A protein surface that mixes oily side chains with charged and hydroxyl-bearing ones poses a double problem: a partner must exclude water from the nonpolar parts without leaving polar groups stranded. Such a surface, formed by helices and neighboring strand residues of a bacterial corrinoid adenosyltransferase, was the site for a helical minibinder of 63 residues. All structures and binding changes described here were computed predictions, not measurements.

The target: MKKGLVHIYTGTGKGKTTASVGLAARALGQGQGFTVVYAHFMKRPELYGYHEIDSLKALGATVLGFTDGHPHFNKTLKPEDLRKQVADALVYLSGYCVTSAPDLLIMDEILICVRDGFLDEADLIRFIELKPQSTELILTGRGATRGLIEKADYVSEINKVKHPYDEGMASRKGIEF

The starting binder, and first lead: MLTPAERELIRRVRRNPRLMRRIRRLARFFGRSAEDLLEILASFADTQGRSEEFAEDLEEWAQ

Predicted complex (target, then binder):
């Protein structure tokens, strides 16, 4: 790509991660050395079995995992440690991107890091400004801020219209997670 | 305590003045010292088994 754009997938509904995974699959299907990096935050795939990660690796994406999950699911994860993990991850990703210039970078759940106070909005804005010009960047998560929306070229809001969880249904392996 | 791979990556960066200038600029961009940034880069690269590849990428980037 000559100029990579910035996408935000936000909103309260199901589908933000799935949309980004679908985009990665499409991009990897073109071949010809097109590079995809999928960076995830707030997940523990070794504990929770996020099957999209296995599929992305099989398709040829580089998968980078950051943080020891979310405090709701990992009681030993202190907020200060999570803030450091996210801040350090962003620094590393910036260095990785300026050196490798991937064609597509997906930062899954990074917007929740900002919403919940584990990452300063200004630091993510700086990351966007520093990204290689050719890199397409996808940011996902609930609670996109006005400042981040203004920096994006596309913003897609996925909103809940109906969800079985509101009627007591539990998450199902391979579908919800 | 730094692993051998981490030490080697840091050593290669410190010996390259052009690369150190870019590292200092990147560190300043995030409000970090150059030393903190180098340790972060080295640690993540080592954890992901990519220290040598990443060092080569950094050196290429500095050219």
């Amino acid at each position: 790509m000559k100029k990579g754009l910035v996408h935000i997938y936000t909103g309260t509904g199901k589908g933000k991660t799935t949309a980004s995974v679908g985009l990665a699959a499409r991009a990897l299907g073109q071949g010809q050395g097109f590079t995809v990096v999928y960076a995830h935050f707030m997940k523990r795939p070794e504990l929770y079995g996020y099957h999209e990660i296995d599929s992305l690796k099989a398709l040829g994406a580089t998968v980078l995992g950051f943080t020891d999950g979310h405090p709701h699911f990992n009681k030993t994860l202190k907020p200060e440690d999570l803030r450091k993990q996210v801040a350090d991850a962003l620094v590393y990703l910036s260095g990785y991107c300026v050196t490798s210039a991937p064609d597509l970078l997906i930062m899954d759940e990074i917007l929740i890091c900002v919403r919940d106070g584990f990452l300063d909005e200004a630091d993510l804005i700086r990351f966007i400004e520093l990204k290689p010009q050719s890199t397409e960047l996808i940011l996902t998560g609930r609670g996109a801020t006005r400042g981040l929306i203004e920096k994006a070229d596309y913003v897609s809001e996925i909103n809940k219209v109906k969800h079985p969880y509101d009627e007591g249904m539990a998450s199902r392996k391979g579908i919800e997670f | 305590m730094l692993t051998p791979a981490e030490r080697e990556l840091i050593r290669r960066v410190r010996r390259n003045p052009r690369l150190m200038r870019r590292i200092r600029r990147l560190a300043r961009f995030f409000g970090r010292s150059a030393e903190d940034l180098l340790e972060i880069l080295a640690s993540f690269a080592d954890t992901q088994g990519r220290s040598e590849e990443f060092a080569e990428d950094l050196e290429e980037w500095a050219q």

## Variant 1: I40S, F44H, E53D

Per the model, I40S, F44H and E53D moved binding downward from the starting design. The binder's third helix had rested I40 against target D88 and V91, and F44 among target F66, D88, A89 and Y92, while E53 had no lasting contact. The variant could not be placed reliably, so its contacts were unknown, but polar replacements probably covered this patch poorly.

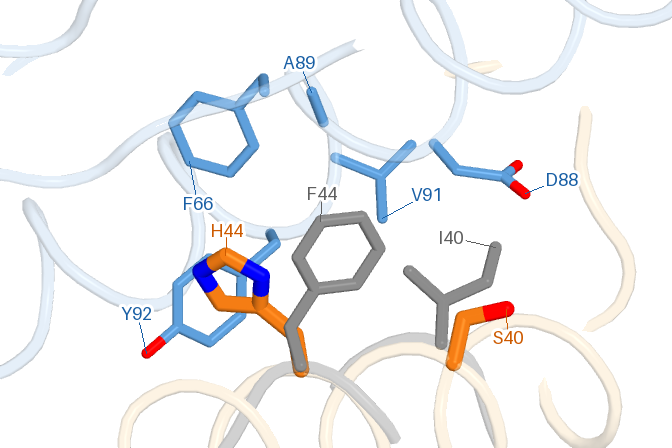
F44H and I40S, overlaid on the earlier pose near target F66, D88, V91 and Y92, with old side chains gray, new ones orange and target residues blue. Only one of the repeated predictions is pictured each time, with dashes for its possible hydrogen bonds; the text goes by what most predictions agree on, which may be fewer bonds.

## Variant 2: L41M, W61F

The pair L41M and W61F was flagged as probably binding more loosely than the current lead. Binder L41 had touched target Y92, and W61, on the fourth helix, had covered target V98 and T99. No dependable complex emerged. Both replacements were hydrophobic, which suggested that shape and size also mattered.

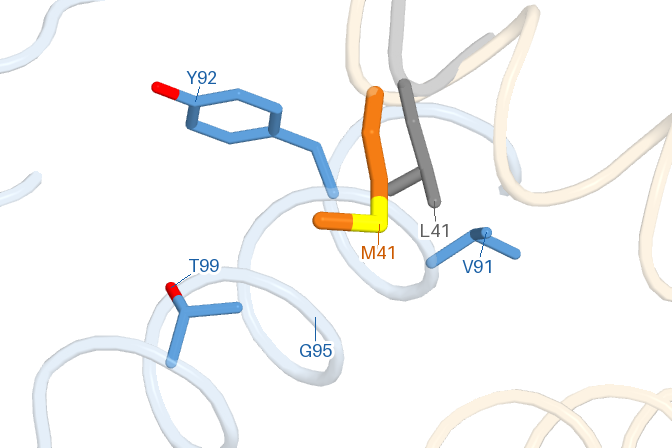
L41M beside target V91, Y92, G95 and T99.

## Variant 3: Q48I, R50H

In this binder, Q48I with R50H reduced predicted binding. Q48 had lain against target Y92 and hydrogen-bonded to it, whereas R50 only grazed target T62. Isoleucine's side chain cannot form that bond, a plausible cost, although the variant's position was too uncertain to tell.

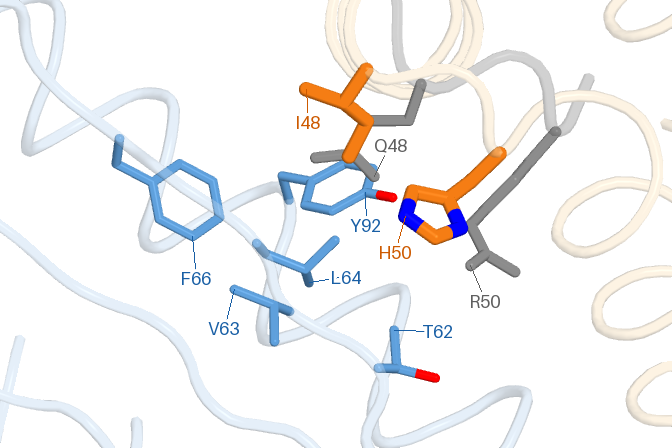
Q48I and R50H near target T62, L64, F66 and Y92.

## Variant 4: F29R, L37F

Introduced into the current lead, F29R and L37F produced a predicted loss in binding. F29, on the binder's second helix, had leaned on target R126 and L130, and L37 on target V91. The model found no convincing arrangement. Arginine may have been repelled by target R126, or the larger ring at binder position 37 may have crowded V91.

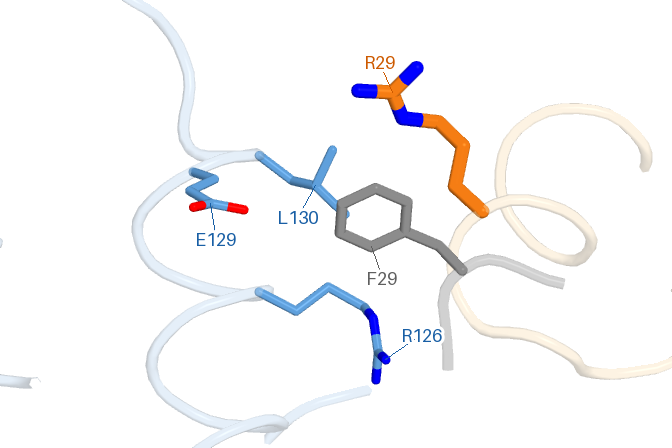
F29R beside target R126, E129 and L130.

## Variant 5: F30A, R32M, F54L

Once F30A, R32M and F54L were made, the modelled interaction was undermined. Binder F30 had spanned target V91, S94 and L130, and F54 had covered target Y92, G95 and Y96. R32, in a binder loop, had formed a salt bridge with target D88. Two rings and a charge disappeared together, and with no reliable structure, their costs could not be separated.

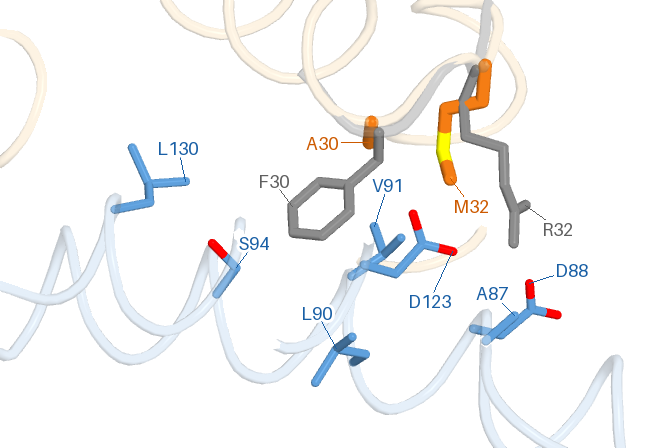
F30A and R32M, overlaid on the earlier pose near target D88, V91, S94 and L130.

## Variant 6: R32L, I40S

With R32L and I40S, computed binding moved downward from the current lead, and the binder's placement was uncertain. Both original residues had met target D88, one through charge and the other through close packing. Leucine cannot pair with a carboxylate, and serine was probably too short to reach target V91 as isoleucine had.

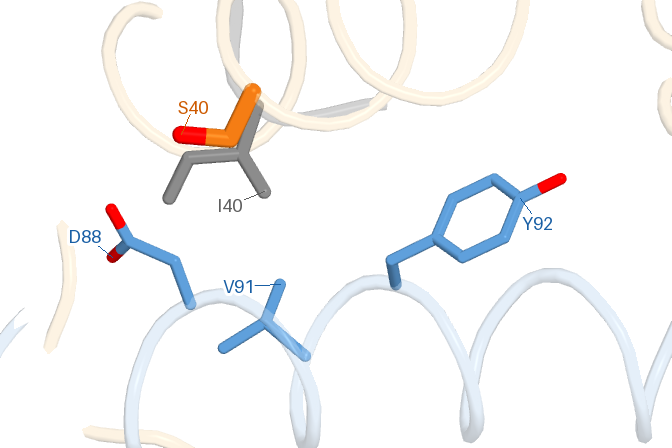
I40S, overlaid on the earlier pose beside target D88, V91 and Y92.

## Variant 7: I40S, Q48R, F54K

The combination I40S, Q48R and F54K was flagged as a probably looser binder, with no trustworthy bound structure. Besides shrinking binder residue 40, it put positive charges where Q48 and F54 had flanked target Y92. Shedding water from charged groups is costly, and the original contacts of these two residues included no acidic partner to compensate.

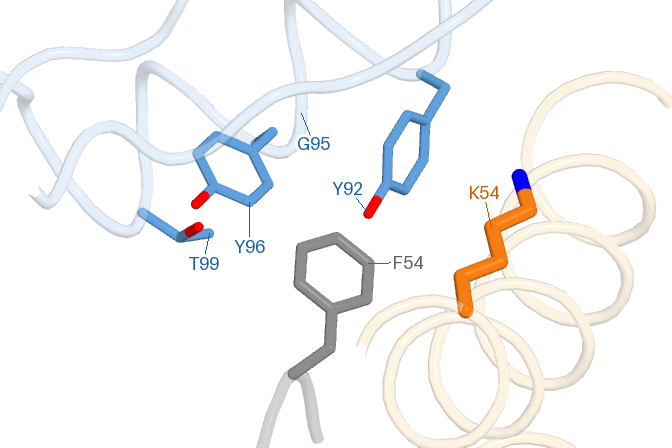
F54K, overlaid on the earlier pose near target Y92, G95, Y96 and T99.

## Variant 8: L37Y, F44Y

In this binder, L37Y and F44Y were predicted to reduce binding, and the complex remained unresolved. Like phenylalanine earlier, tyrosine may have been too bulky for L37's place against target V91. At binder position 44 it added only a hydroxyl, which may have lacked room or a partner among target F66, A89 and Y92.

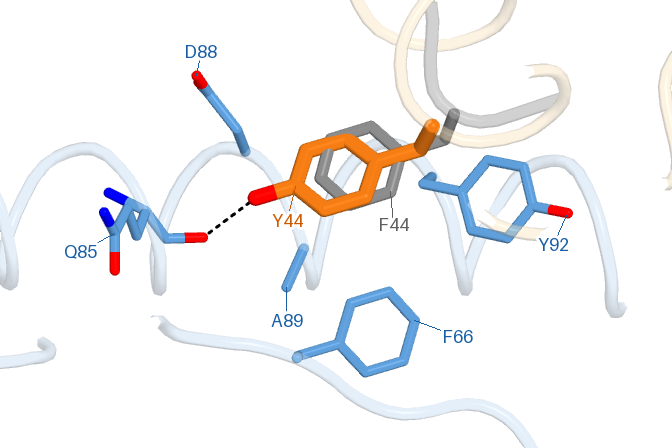
F44Y among target F66, Q85, D88, A89 and Y92.

## Variant 9: L26M, W61L

Introducing L26M and W61L produced a computed loss in binding, again without a credible placement. Binder L26 had met target L130, and methionine offered a more flexible substitute. Leucine, like phenylalanine, offered less surface than W61 for covering target V98 and T99, a possible common cause for both losses.

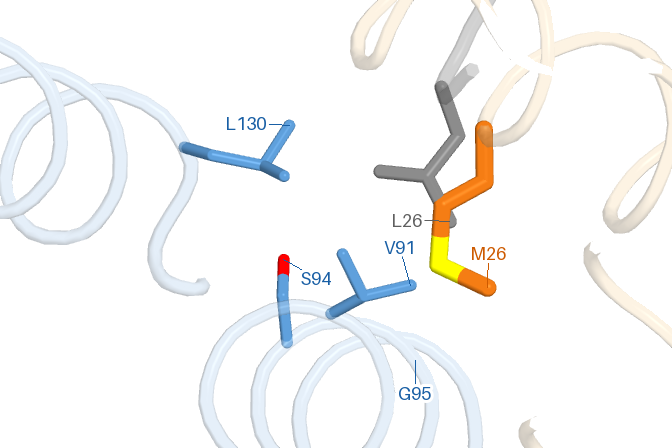
L26M near target V91, S94, G95 and L130.

## Variant 10: L26W, A45N

Once L26W and A45N were made, the predicted interaction weakened. A large indole replaced the leucine beside target L130, and a polar amide replaced an alanine that had only brushed target Y92. Either might have fitted poorly, but no firm structure emerged to show it. The starting design remained the current lead.

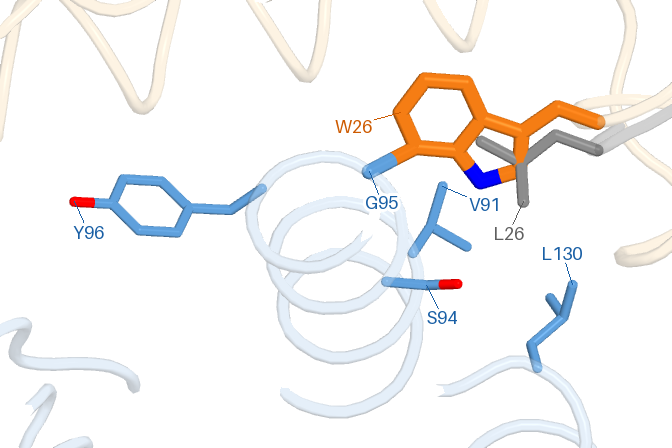
L26W near target V91, S94, G95 and L130.

## Variant 11: F29Q, I40P

Per the model, F29Q and I40P moved binding upward, and this variant became the current lead. Binder Q29 kept target L130 but lost R126, while P40 kept target D88 but lost V91. Elsewhere, binder L26 reached target V91 and G95, and F30 reached target D123; binder F54 left target G95, and L58 left target T99.

Local contacts did not explain the gain, since both changed residues touched less. Proline, which tends to distort helices, may have helped reseat the binder, but neither change was tested alone.

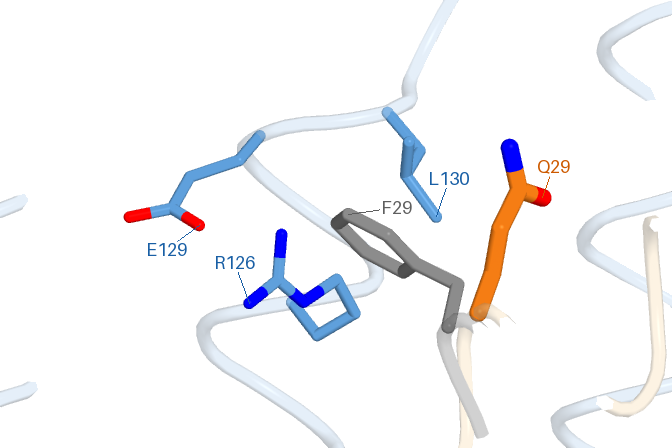
F29Q beside target R126, E129 and L130.

## Variant 12: L41F, Q48H

The pair L41F and Q48H was flagged as probably binding more tightly than the current lead, and was carried forward. Binder F41 touched target V91 as well as Y92, extending leucine's coverage. In the preceding lead, Q48 had shifted to target L64 and a hydrogen bond with the backbone of target G65. H48 preserved both and also lay against G65. Glycine leaves its backbone accessible, which plausibly suited a flat ring able to hydrogen-bond.

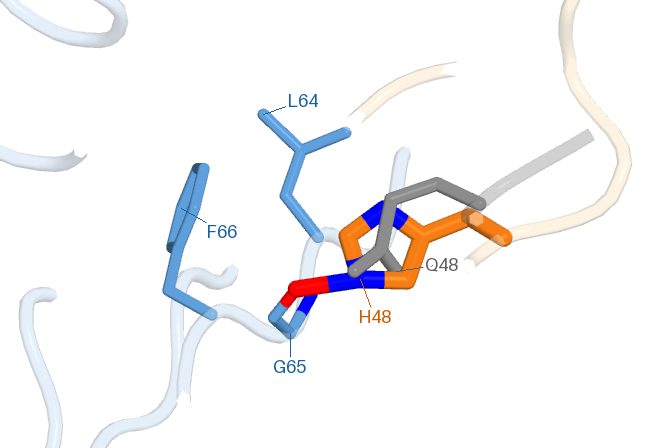
Q48H beside target L64, G65 and F66, with the old binder overlaid on the new pose.

## Variant 13: D57F, W61Y

In this binder, D57F with W61Y sharply reduced predicted binding, and no reliable complex remained. D57 had only skimmed target Y96, but W61 had covered target G95 and T99 and hydrogen-bonded to T99. Tyrosine can donate a hydrogen bond too, but from a smaller ring with different geometry. That fitted the earlier losses at binder position 61, though F57 could also have interfered.

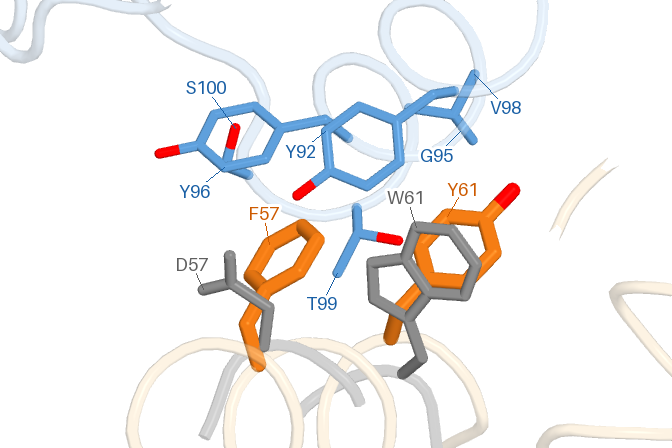
W61Y and D57F, overlaid on the earlier pose near target G95, Y96, V98 and T99.

## Variant 14: R25F, D36E, P40I

Introduced into the current lead, R25F, D36E and P40I produced a large predicted gain in binding, and all were kept. Where proline had touched only target D88, the restored I40 also met V91 and Y92. Binder F41 gained target G95, and F54 gained target G95 and Y96. Meanwhile, binder L26 withdrew from target V91 and G95, and F30 from target F127.

Binder F25 merely grazed target L130, and E36, like D36, made no persistent contact. Fuller packing around a more regular third helix was thus a likely explanation, although the other changes could have helped indirectly.

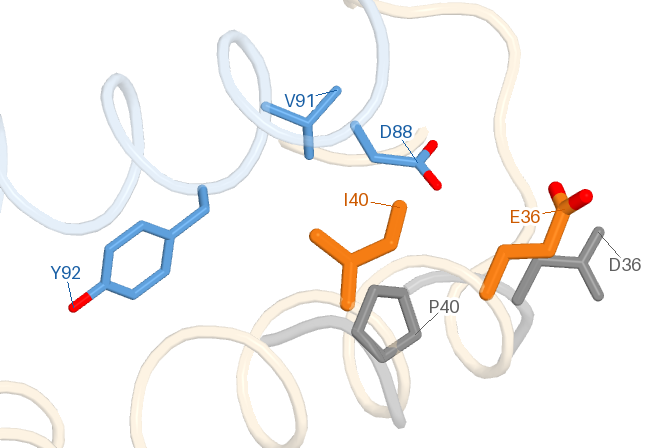
P40I and D36E, with target D88, V91 and Y92 drawn and the old binder overlaid on the new pose.

## Variant 15: F41L, F54W

Once F41L and F54W were made, the modelled interaction was severely undermined. Binder L41 held target Y92 but lost V91 and G95, and neighboring I40 also lost V91. W54 kept target Y92 and Y96 but left G95. New hydrogen bonds, from binder W54 to target T99 and binder D57 to target S100, apparently could not repay the lost cover over V91 and G95.

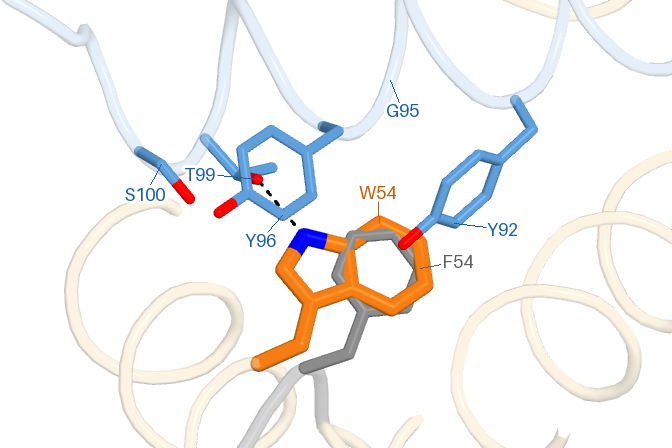
F54W near target Y92, G95, Y96, T99 and S100.

## Variant 16: I40S, F41L, H48E

Per the model, I40S, F41L and H48E moved binding steeply downward, leaving no credible bound arrangement. The first two shrank the side chains covering target V91 and Y92. The third put a carboxylate where histidine had touched target L64 and F66 and bonded to the G65 backbone. Both lost packing and a poorly accommodated charge were plausible causes.

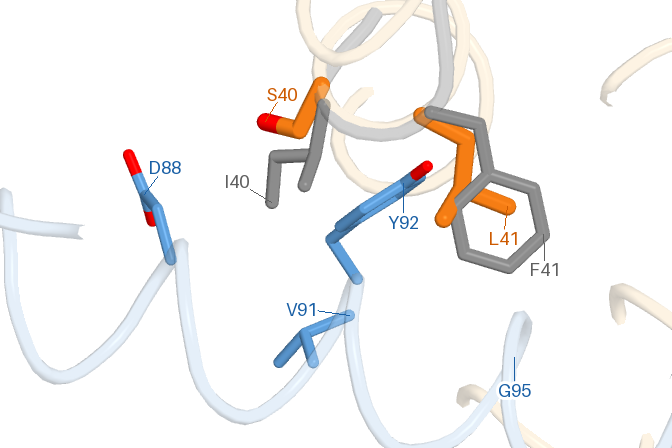
I40S and F41L, overlaid on the earlier pose beside target D88, V91, Y92 and G95.

## The resulting binder

Variant 14 was the best design overall, with a confidently modelled interface and far stronger predicted binding than the start. It differed from that design by R25F, F29Q, D36E, L41F and Q48H.

Its sequence: MLTPAERELIRRVRRNPRLMRRIRFLARQFGRSAEELLEIFASFADTHGRSEEFAEDLEEWAQ

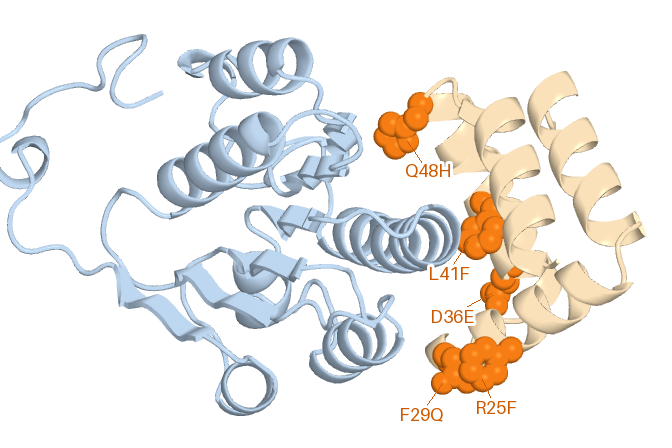
The final complex, with the target pale blue, the binder pale orange and side chains that differ from the start as orange spheres.

## What the predictions favored

The predictions favored continuous nonpolar cover of the target helix bearing V91, Y92 and G95. Binder I40, F41, F44 and F54 supplied the center, flanked by F30 and L37 at target V91, and by L58 and the broad W61 ring toward target T99.

Polar groups were favored where they had partners. In the final model, binder R32 paired with target D88, while binder Q29, H48 and R50 hydrogen-bonded to target R126, the G65 backbone and Y96, respectively.

The predictions argued against serine at binder position 40, aromatics at 37, polar rings at 44, smaller residues at 30, 41 or 61, and losing the charge at 32. Charged residues at 29, 48 or 54 also accompanied losses, as did both leucine and tryptophan at 54. Because changes always came in groups, each preference remained an inference.